Student: What is the target, and where does the binder sit?

Tutor: It is a DUF1659 domain-containing protein from Thermotogota. A 77-residue minibinder covers a site made of a strand edge, a neighbouring helix and nearby loops.

Student: The target sequence is: MALGDTVVVGENEKRLSLLWDTGAVDENGDPVTRRQTIRVEATASDQDCYDIAYTLASLTTYTLVDISVSESTPLGPIT

The starting binder is: SPRNYRNLPIKDADDDVLSLLDQNPKPPGASPEEALRVAREADPRFADAEYERSGRAGSARVYLFRDGRTWRLIIEN

Co-folded model of the target and the binder:
């Protein structure tokens, strides 16, 4: 029975979302961007995430224009 | 080791990481031989990881390695 069950807290998952400006413009004159999602260790600090983003930026000619972090913690049980 | 390494806590990334880097690569910051030495020195668990890419961030060198879906980013000062 789901209601009344004790919650089981799953493993927290942390994700880093990066938005890249490619340097191109589309037919409307708007910048062409790409979004990329990276899994990081749940223990990664904000400084770690920032450093990951800019380390990846050093490997491409694209320009990093946004860095955000999200966390997700599954709650169970789900049958 | 007299060299300073910092492992960044990346787990994995979508295959798009390589696609993005391959479409707009910068020249590598190290030879494959140098990258293998870094992998062995910085993290023995990644001694056999595949070298993917290197570059520079100011005076530091940066390295990307892959072991299946697991990625390592290493900064060498």
């Amino acid at each position: 029975m789901a209601l009344g069950d004790t919650v089981v807290v799953g493993e927290n998952e942390k994700r880093l979302s990066l938005l890249w400006d490619t340097g191109a413009v589309d037919e409307n004159g708007d910048p062409v961007t790409r979004r990329q999602t990276i899994r990081v260790e749940a223990t990664a600090s904000d400084q770690d995430c920032y450093d990951i983003a800019y380390t990846l930026a050093s490997l491409t000619t694209y320009t990093l224009v946004d860095i955000s972090v999200s966390e997700s913690t599954p709650l169970g049980p789900i049958t | 080791s007299p060299r300073n390494y910092r492992n960044l806590p990346i787990k994995d990334a979508d295959d798009d990481v390589l696609s993005l880097l391959d479409q707009n690569p910068k020249p590598p910051g190290a030879s494959p031989e140098e990258a293998l030495r870094v992998a062995r020195e910085a993290d023995p668990r990644f001694a056999d990881a595949e070298y993917e890419r290197s570059g520079r961030a100011g005076s530091a060198r940066v390295y990307l390695f892959r072991d299946g879906r697991t990625w390592r980013l290493i900064i060498e000062n």

Is the evidence experimental?

Tutor: None of these binders has been made or assayed; all structures and binding effects are predictions.

Student: The first trial combines binder mutations L21->F, K26->A and R53->E. What happens?

Tutor: All three original residues touch target L59; L21 also meets T60, and K26 spans S58 to T61. Predicted binding is much weaker. F21 keeps target L59, but A26 and E53 make no lasting contact. Uncovering this end of the helix may be costly, though no single mutation can be blamed.

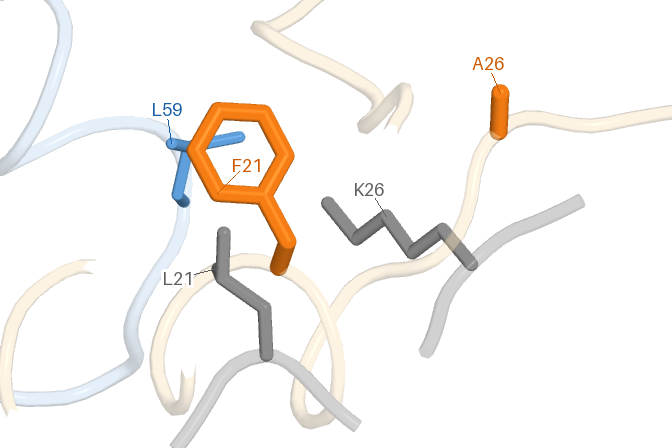
L21->F and K26->A near target L59, with old side chains gray, new ones orange and target residues blue. These views use one predicted model apiece and draw its polar contacts as dashes; a bond that most other predictions lack is treated as absent in the text.

Student: What about P9->T?

Tutor: Binder P9 makes a backbone hydrogen bond with target E41 and rests against E41, A44, D48 and I52. The mutation is expected to reduce affinity. Threonine keeps only the packing against E41, and binder D12 loses its backbone bond to target R39, suggesting looser strand pairing in this setting.

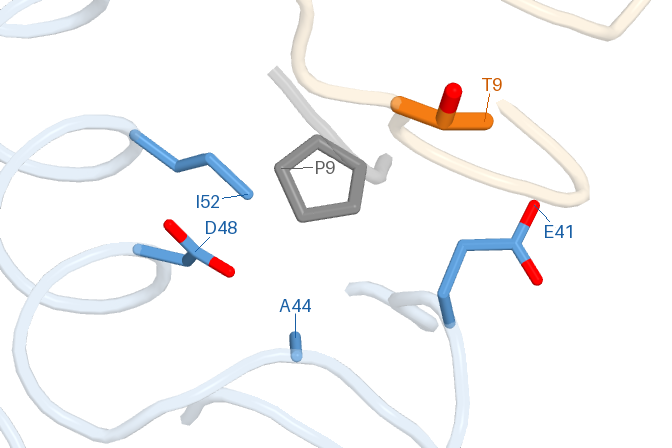
P9->T beside target E41, A44, D48 and I52.

Student: And L8->V, P9->R and K26->A together?

Tutor: Binder L8 lies against target D51, I52 and T55, while P9 and K26 make the contacts just described. This is a far poorer predicted binder. It has no reliable placement on the target, so contacts cannot tell us why.

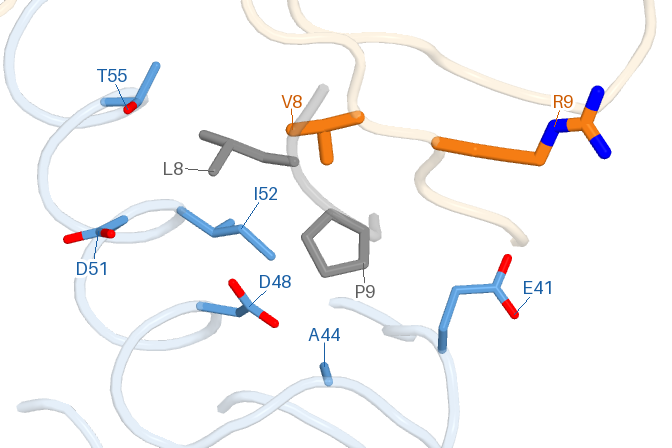
L8->V and P9->R overlaid on the earlier pose, near target E41, D48, D51 and I52.

Student: What does K11->V do?

Tutor: Binder K11 pairs its backbone with target R39 and touches R39, V40 and E41, bringing two positive charges close. Predicted binding is reduced. Valine keeps the pairing and packing without the repulsion, but binder D12 loses its salt bridge to R39 and binder L8 leaves target T55, which may contribute here.

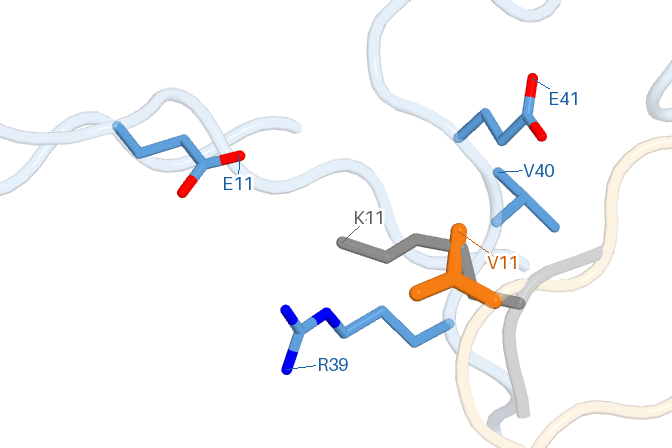
K11->V beside target R39, V40 and E41.

Student: How about A13->Q, R53->Q and L73->F?

Tutor: Binder A13 touches target I38, R53 touches L59, and L73 meets I52, T55 and L56. Predicted binding is weaker. Q13 only grazes target R39, Q53 keeps L59, and F73 loses I52. The larger residues at 13 and 73 may fit less well, but their effects cannot be separated.

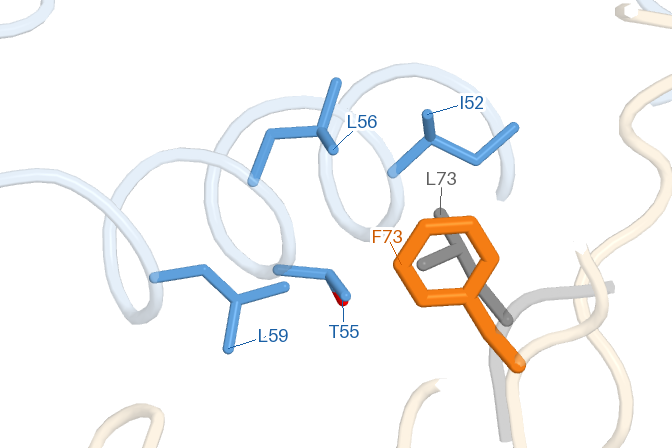
L73->F among target I52, T55, L56 and L59.

Student: What if P9->T and K11->V come together with A49->L?

Tutor: Binder P9 and K11 line the target's strand edge near E41, while A49 sits in a loop with no persistent target contact. Predicted binding is improved, and all three mutations carry forward in the best design so far. T9 and V11 make the contacts they make singly, and L49 stays off the target.

Binder L8 gains target D48 and binder I10 gains L56, but that also happens with P9->T alone, so contacts do not explain the gain. Either L49 or the combination could matter: mutations that are unfavourable alone need not be so in company.

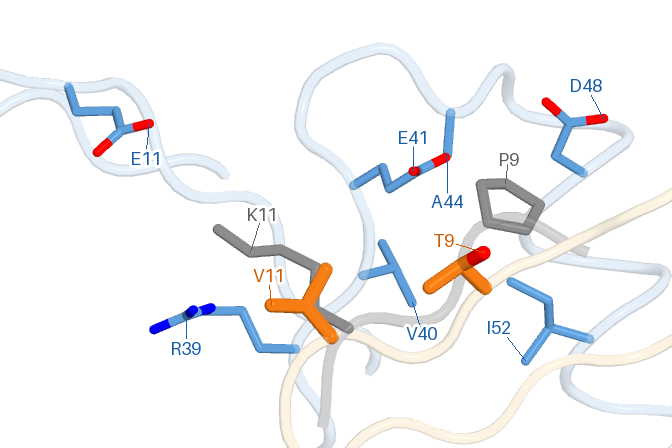
P9->T and K11->V near target R39, V40, E41, D48 and I52.

Student: From that design, what does L21->A do?

Tutor: Here L21, on the binder's first helix, only brushes target T60. Predicted binding is greatly reduced, with no dependable bound arrangement. So light a contact does not account for that; perhaps leucine also helps position the binder's helix.

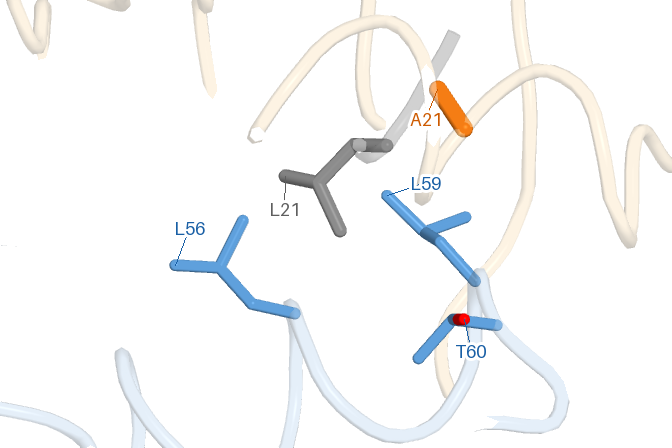
L21->A near target L56, L59 and T60.

Student: And L21->Q?

Tutor: The same leucine beside target T60 becomes a polar residue of similar size. This is expected to reduce affinity sharply. The binder's placement is again uncertain, and the result suggests that size alone is not enough.

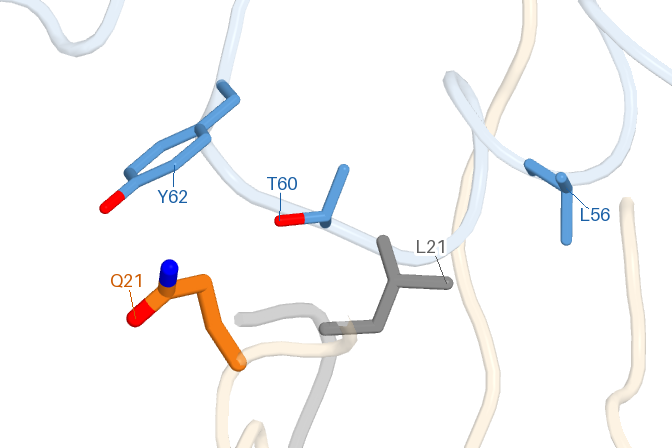
L21->Q overlaid on the earlier pose, near target L56, T60 and Y62.

Student: What happens with K26->M?

Tutor: In the best design so far, binder loop residue K26 has no stable target contact. Predicted binding is essentially unchanged, and lysine stays. Methionine finds no steady partner either, so the charge seems to matter little here.

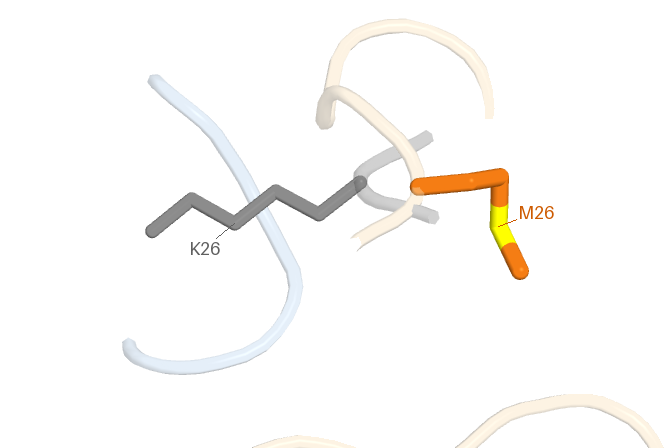
K26->M, with no target residue near enough to draw.

Student: What about I10->L?

Tutor: I10, on the binder's first strand, reaches target I38 on the strand and I52 and L56 on the helix. Predicted binding is much weaker. Leucine keeps I38 and I52 but loses L56. The two side chains are isomers, so shape probably matters; isoleucine's branch next to the backbone also suits a strand.

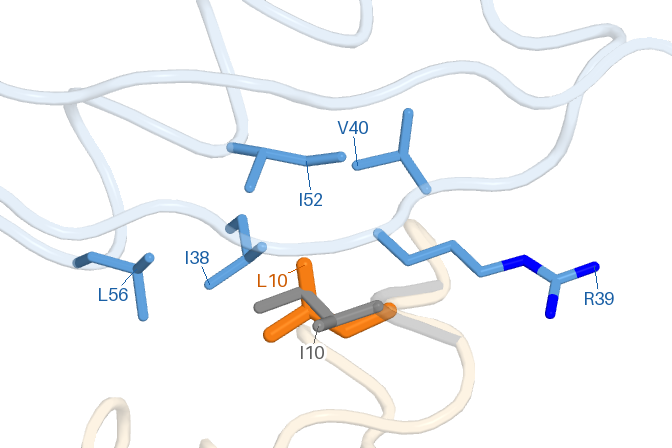
I10->L among target I38, I52 and L56.

Student: And L8->I, N24->H and S54->D?

Tutor: Binder L8 touches target D48, D51 and I52, N24 rests on Y62, and S54 skims L59. The variant is a much poorer predicted binder. H24 hydrogen-bonds with target T60, T61 and Y62, but I8 keeps only I52, and D54 puts a charge near L59. Lost packing may outweigh the added bonds, though no mutation is isolated.

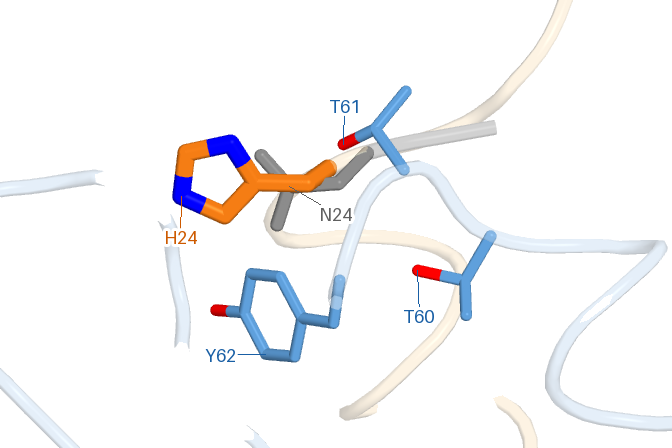
N24->H beside target T60, T61 and Y62.

Student: How does L21->Y fare?

Tutor: Binder L21, lightly touching target T60, gives way to a large aromatic residue. Predicted binding is far weaker, and no trustworthy pose emerges. Taken with alanine and glutamine, this suggests a need for leucine's particular nonpolar shape.

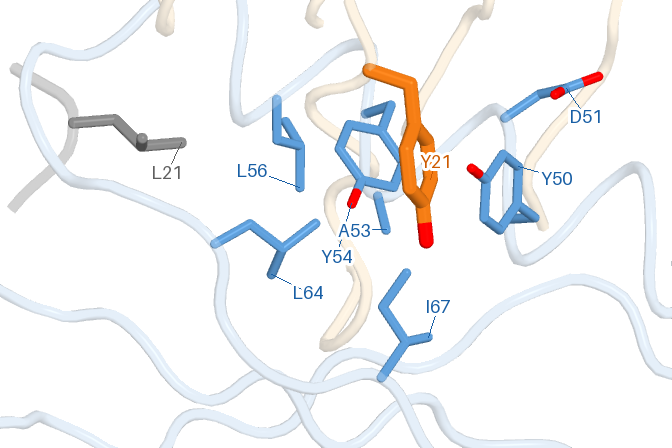
L21->Y overlaid on the earlier pose, with target residues including Y50, Y54 and L56.

Student: What about I10->M, L20->F and V62->A?

Tutor: Binder I10 contacts target I38, I52 and L56; L20 meets Q36 and Y62; V62 covers T55 and L59. The combination is expected to reduce affinity greatly. M10 keeps its partners and F20 adds target W20 and T60, but A62 only skims the target helix. Thinner packing there could be responsible, as could a poor fit of either other residue.

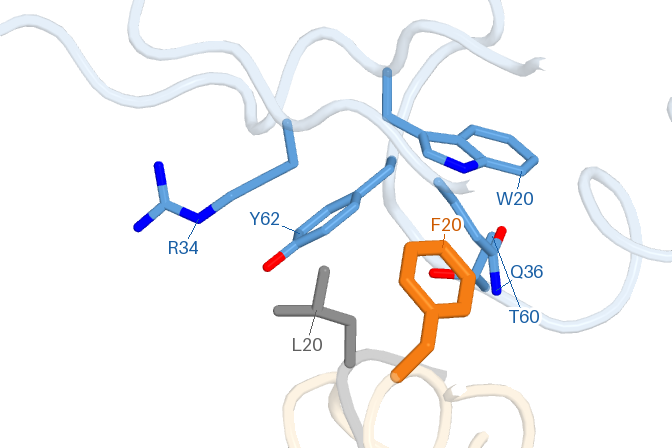
L20->F among target W20, R34, Q36, T60 and Y62.

Student: And L20->M?

Tutor: L20, on the binder's first helix, lies against target Q36 and Y62. Predicted binding is much stronger, making this the best design so far. Methionine keeps both and adds target W20, R34 and T60, while binder L21 regains target L59. Its flexible, unbranched chain probably reaches farther into this patch, where sulfur suits the aromatic rings.

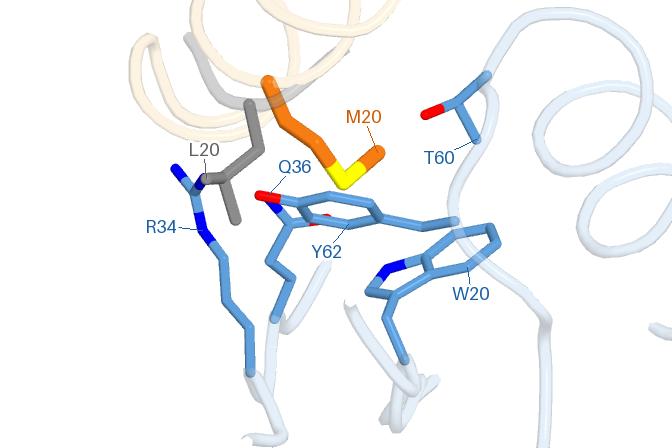
L20->M among target W20, R34, Q36, T60 and Y62.

Student: With M20 in place, what do R6->G, I10->V and V11->D do?

Tutor: Binder R6 forms salt bridges with target D48 and D51, I10 sits among I38, I52 and L56, and V11 runs along R39 to E41. Predicted binding is greatly reduced, without a credible pose. Removing a positive charge, shortening a nonpolar side chain and adding an acid could each contribute.

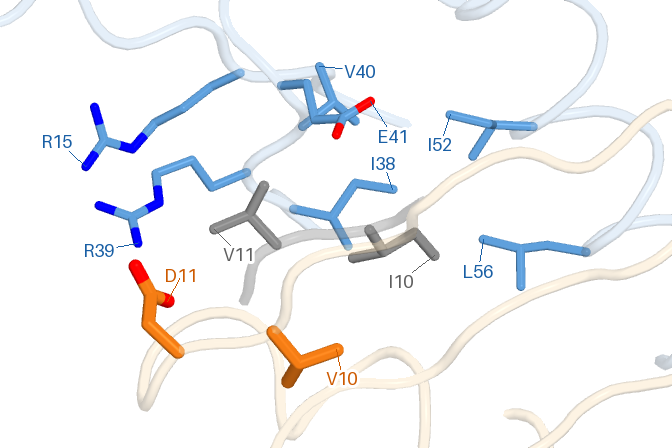
I10->V and V11->D overlaid on the earlier pose, near target I38, R39, E41, I52 and L56.

Student: What about L21->I?

Tutor: Binder L21 now rests on target L59 and T60. The result is a poorer predicted binder. Isoleucine keeps only L59, and binder V62 loses its own contact with that residue. Even at equal size, leucine's shape appears to fit better.

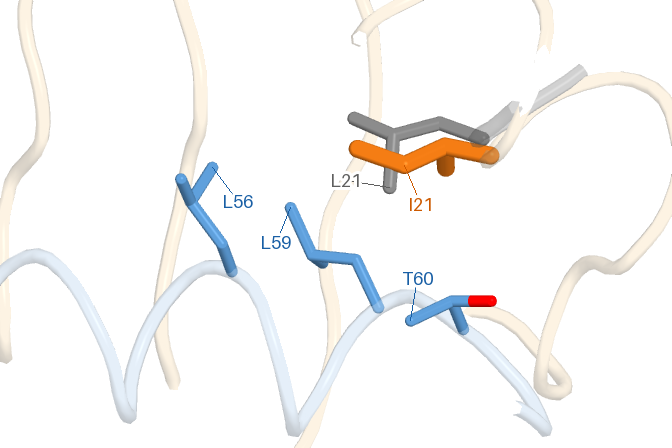
L21->I near target L56, L59 and T60.

Student: And V11->D by itself?

Tutor: Binder V11 pairs with the backbone of target R39 and touches R39, V40 and E41. Predicted binding is much weaker. Aspartate keeps these contacts and adds a hydrogen bond to the E41 backbone, but sits near that residue's negative charge. Repulsion and aspartate's low preference for strands are likely reasons.

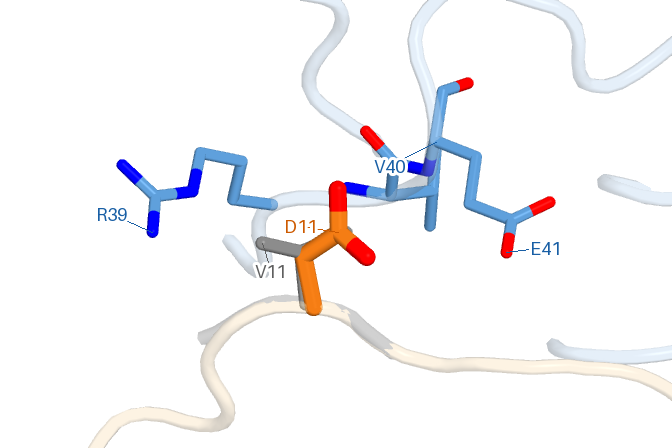
V11->D beside target R39, V40 and E41.

Student: What does I75->L do?

Tutor: I75, on the binder's fourth strand, makes glancing contact with target D51 and T55. The mutation is expected to reduce affinity substantially. L75 has no lasting target contact, and although binder L21 gains target L56, binder D16 loses its salt bridge to target R34 and backbone hydrogen bonds with R34 and Q36. A shift in the binder's own packing may spread across the interface.

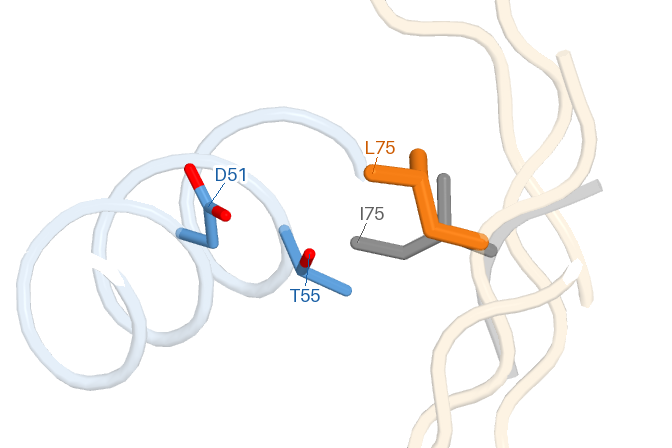
I75->L near target D51 and T55.

Student: Which design is best overall?

Tutor: The one carrying P9->T, K11->V, L20->M and A49->L. Its predicted binding is much stronger than the starting design's, and its interface is modelled with confidence.

Its sequence is: SPRNYRNLTIVDADDDVLSMLDQNPKPPGASPEEALRVAREADPRFADLEYERSGRAGSARVYLFRDGRTWRLIIEN

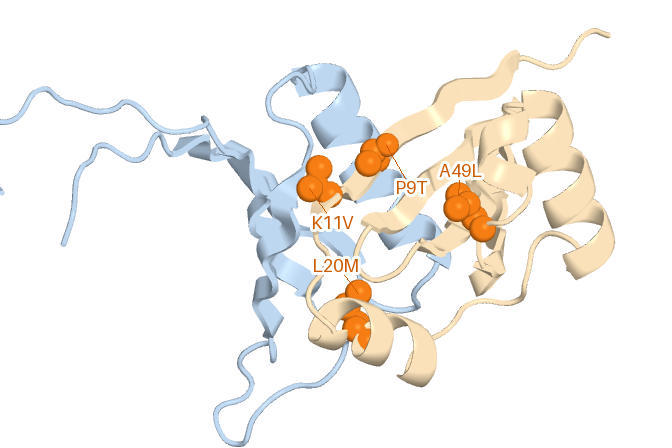
The final complex, with the target pale blue, the binder pale orange and the changed side chains as orange spheres.

Student: So what does this target want from a binder?

Tutor: The predictions favor a binder strand that pairs with target R39 through positions 11 and 12, with isoleucine at 10 reaching target I38, I52 and L56. Threonine at 9 and valine at 11 are favored as a set with L49, but not singly. On the binder's helix, they favor methionine at 20 against target W20 and Y62, and leucine at 21 against L59 and T60.

The best design also keeps binder R6 against target D48 and D51, D16 against R34, and N24 along the T60 to Y62 loop. Its nonpolar L8, V62 and L73 cover the target helix. None of these six is mutated alone, so their individual worth is less certain.

The predictions argue against aspartate at binder position 11, near target E41, and against small, polar or aromatic replacements at 21. They also warn against treating leucine and isoleucine as interchangeable: swapping them at binder position 10, 21 or 75 weakens predicted binding.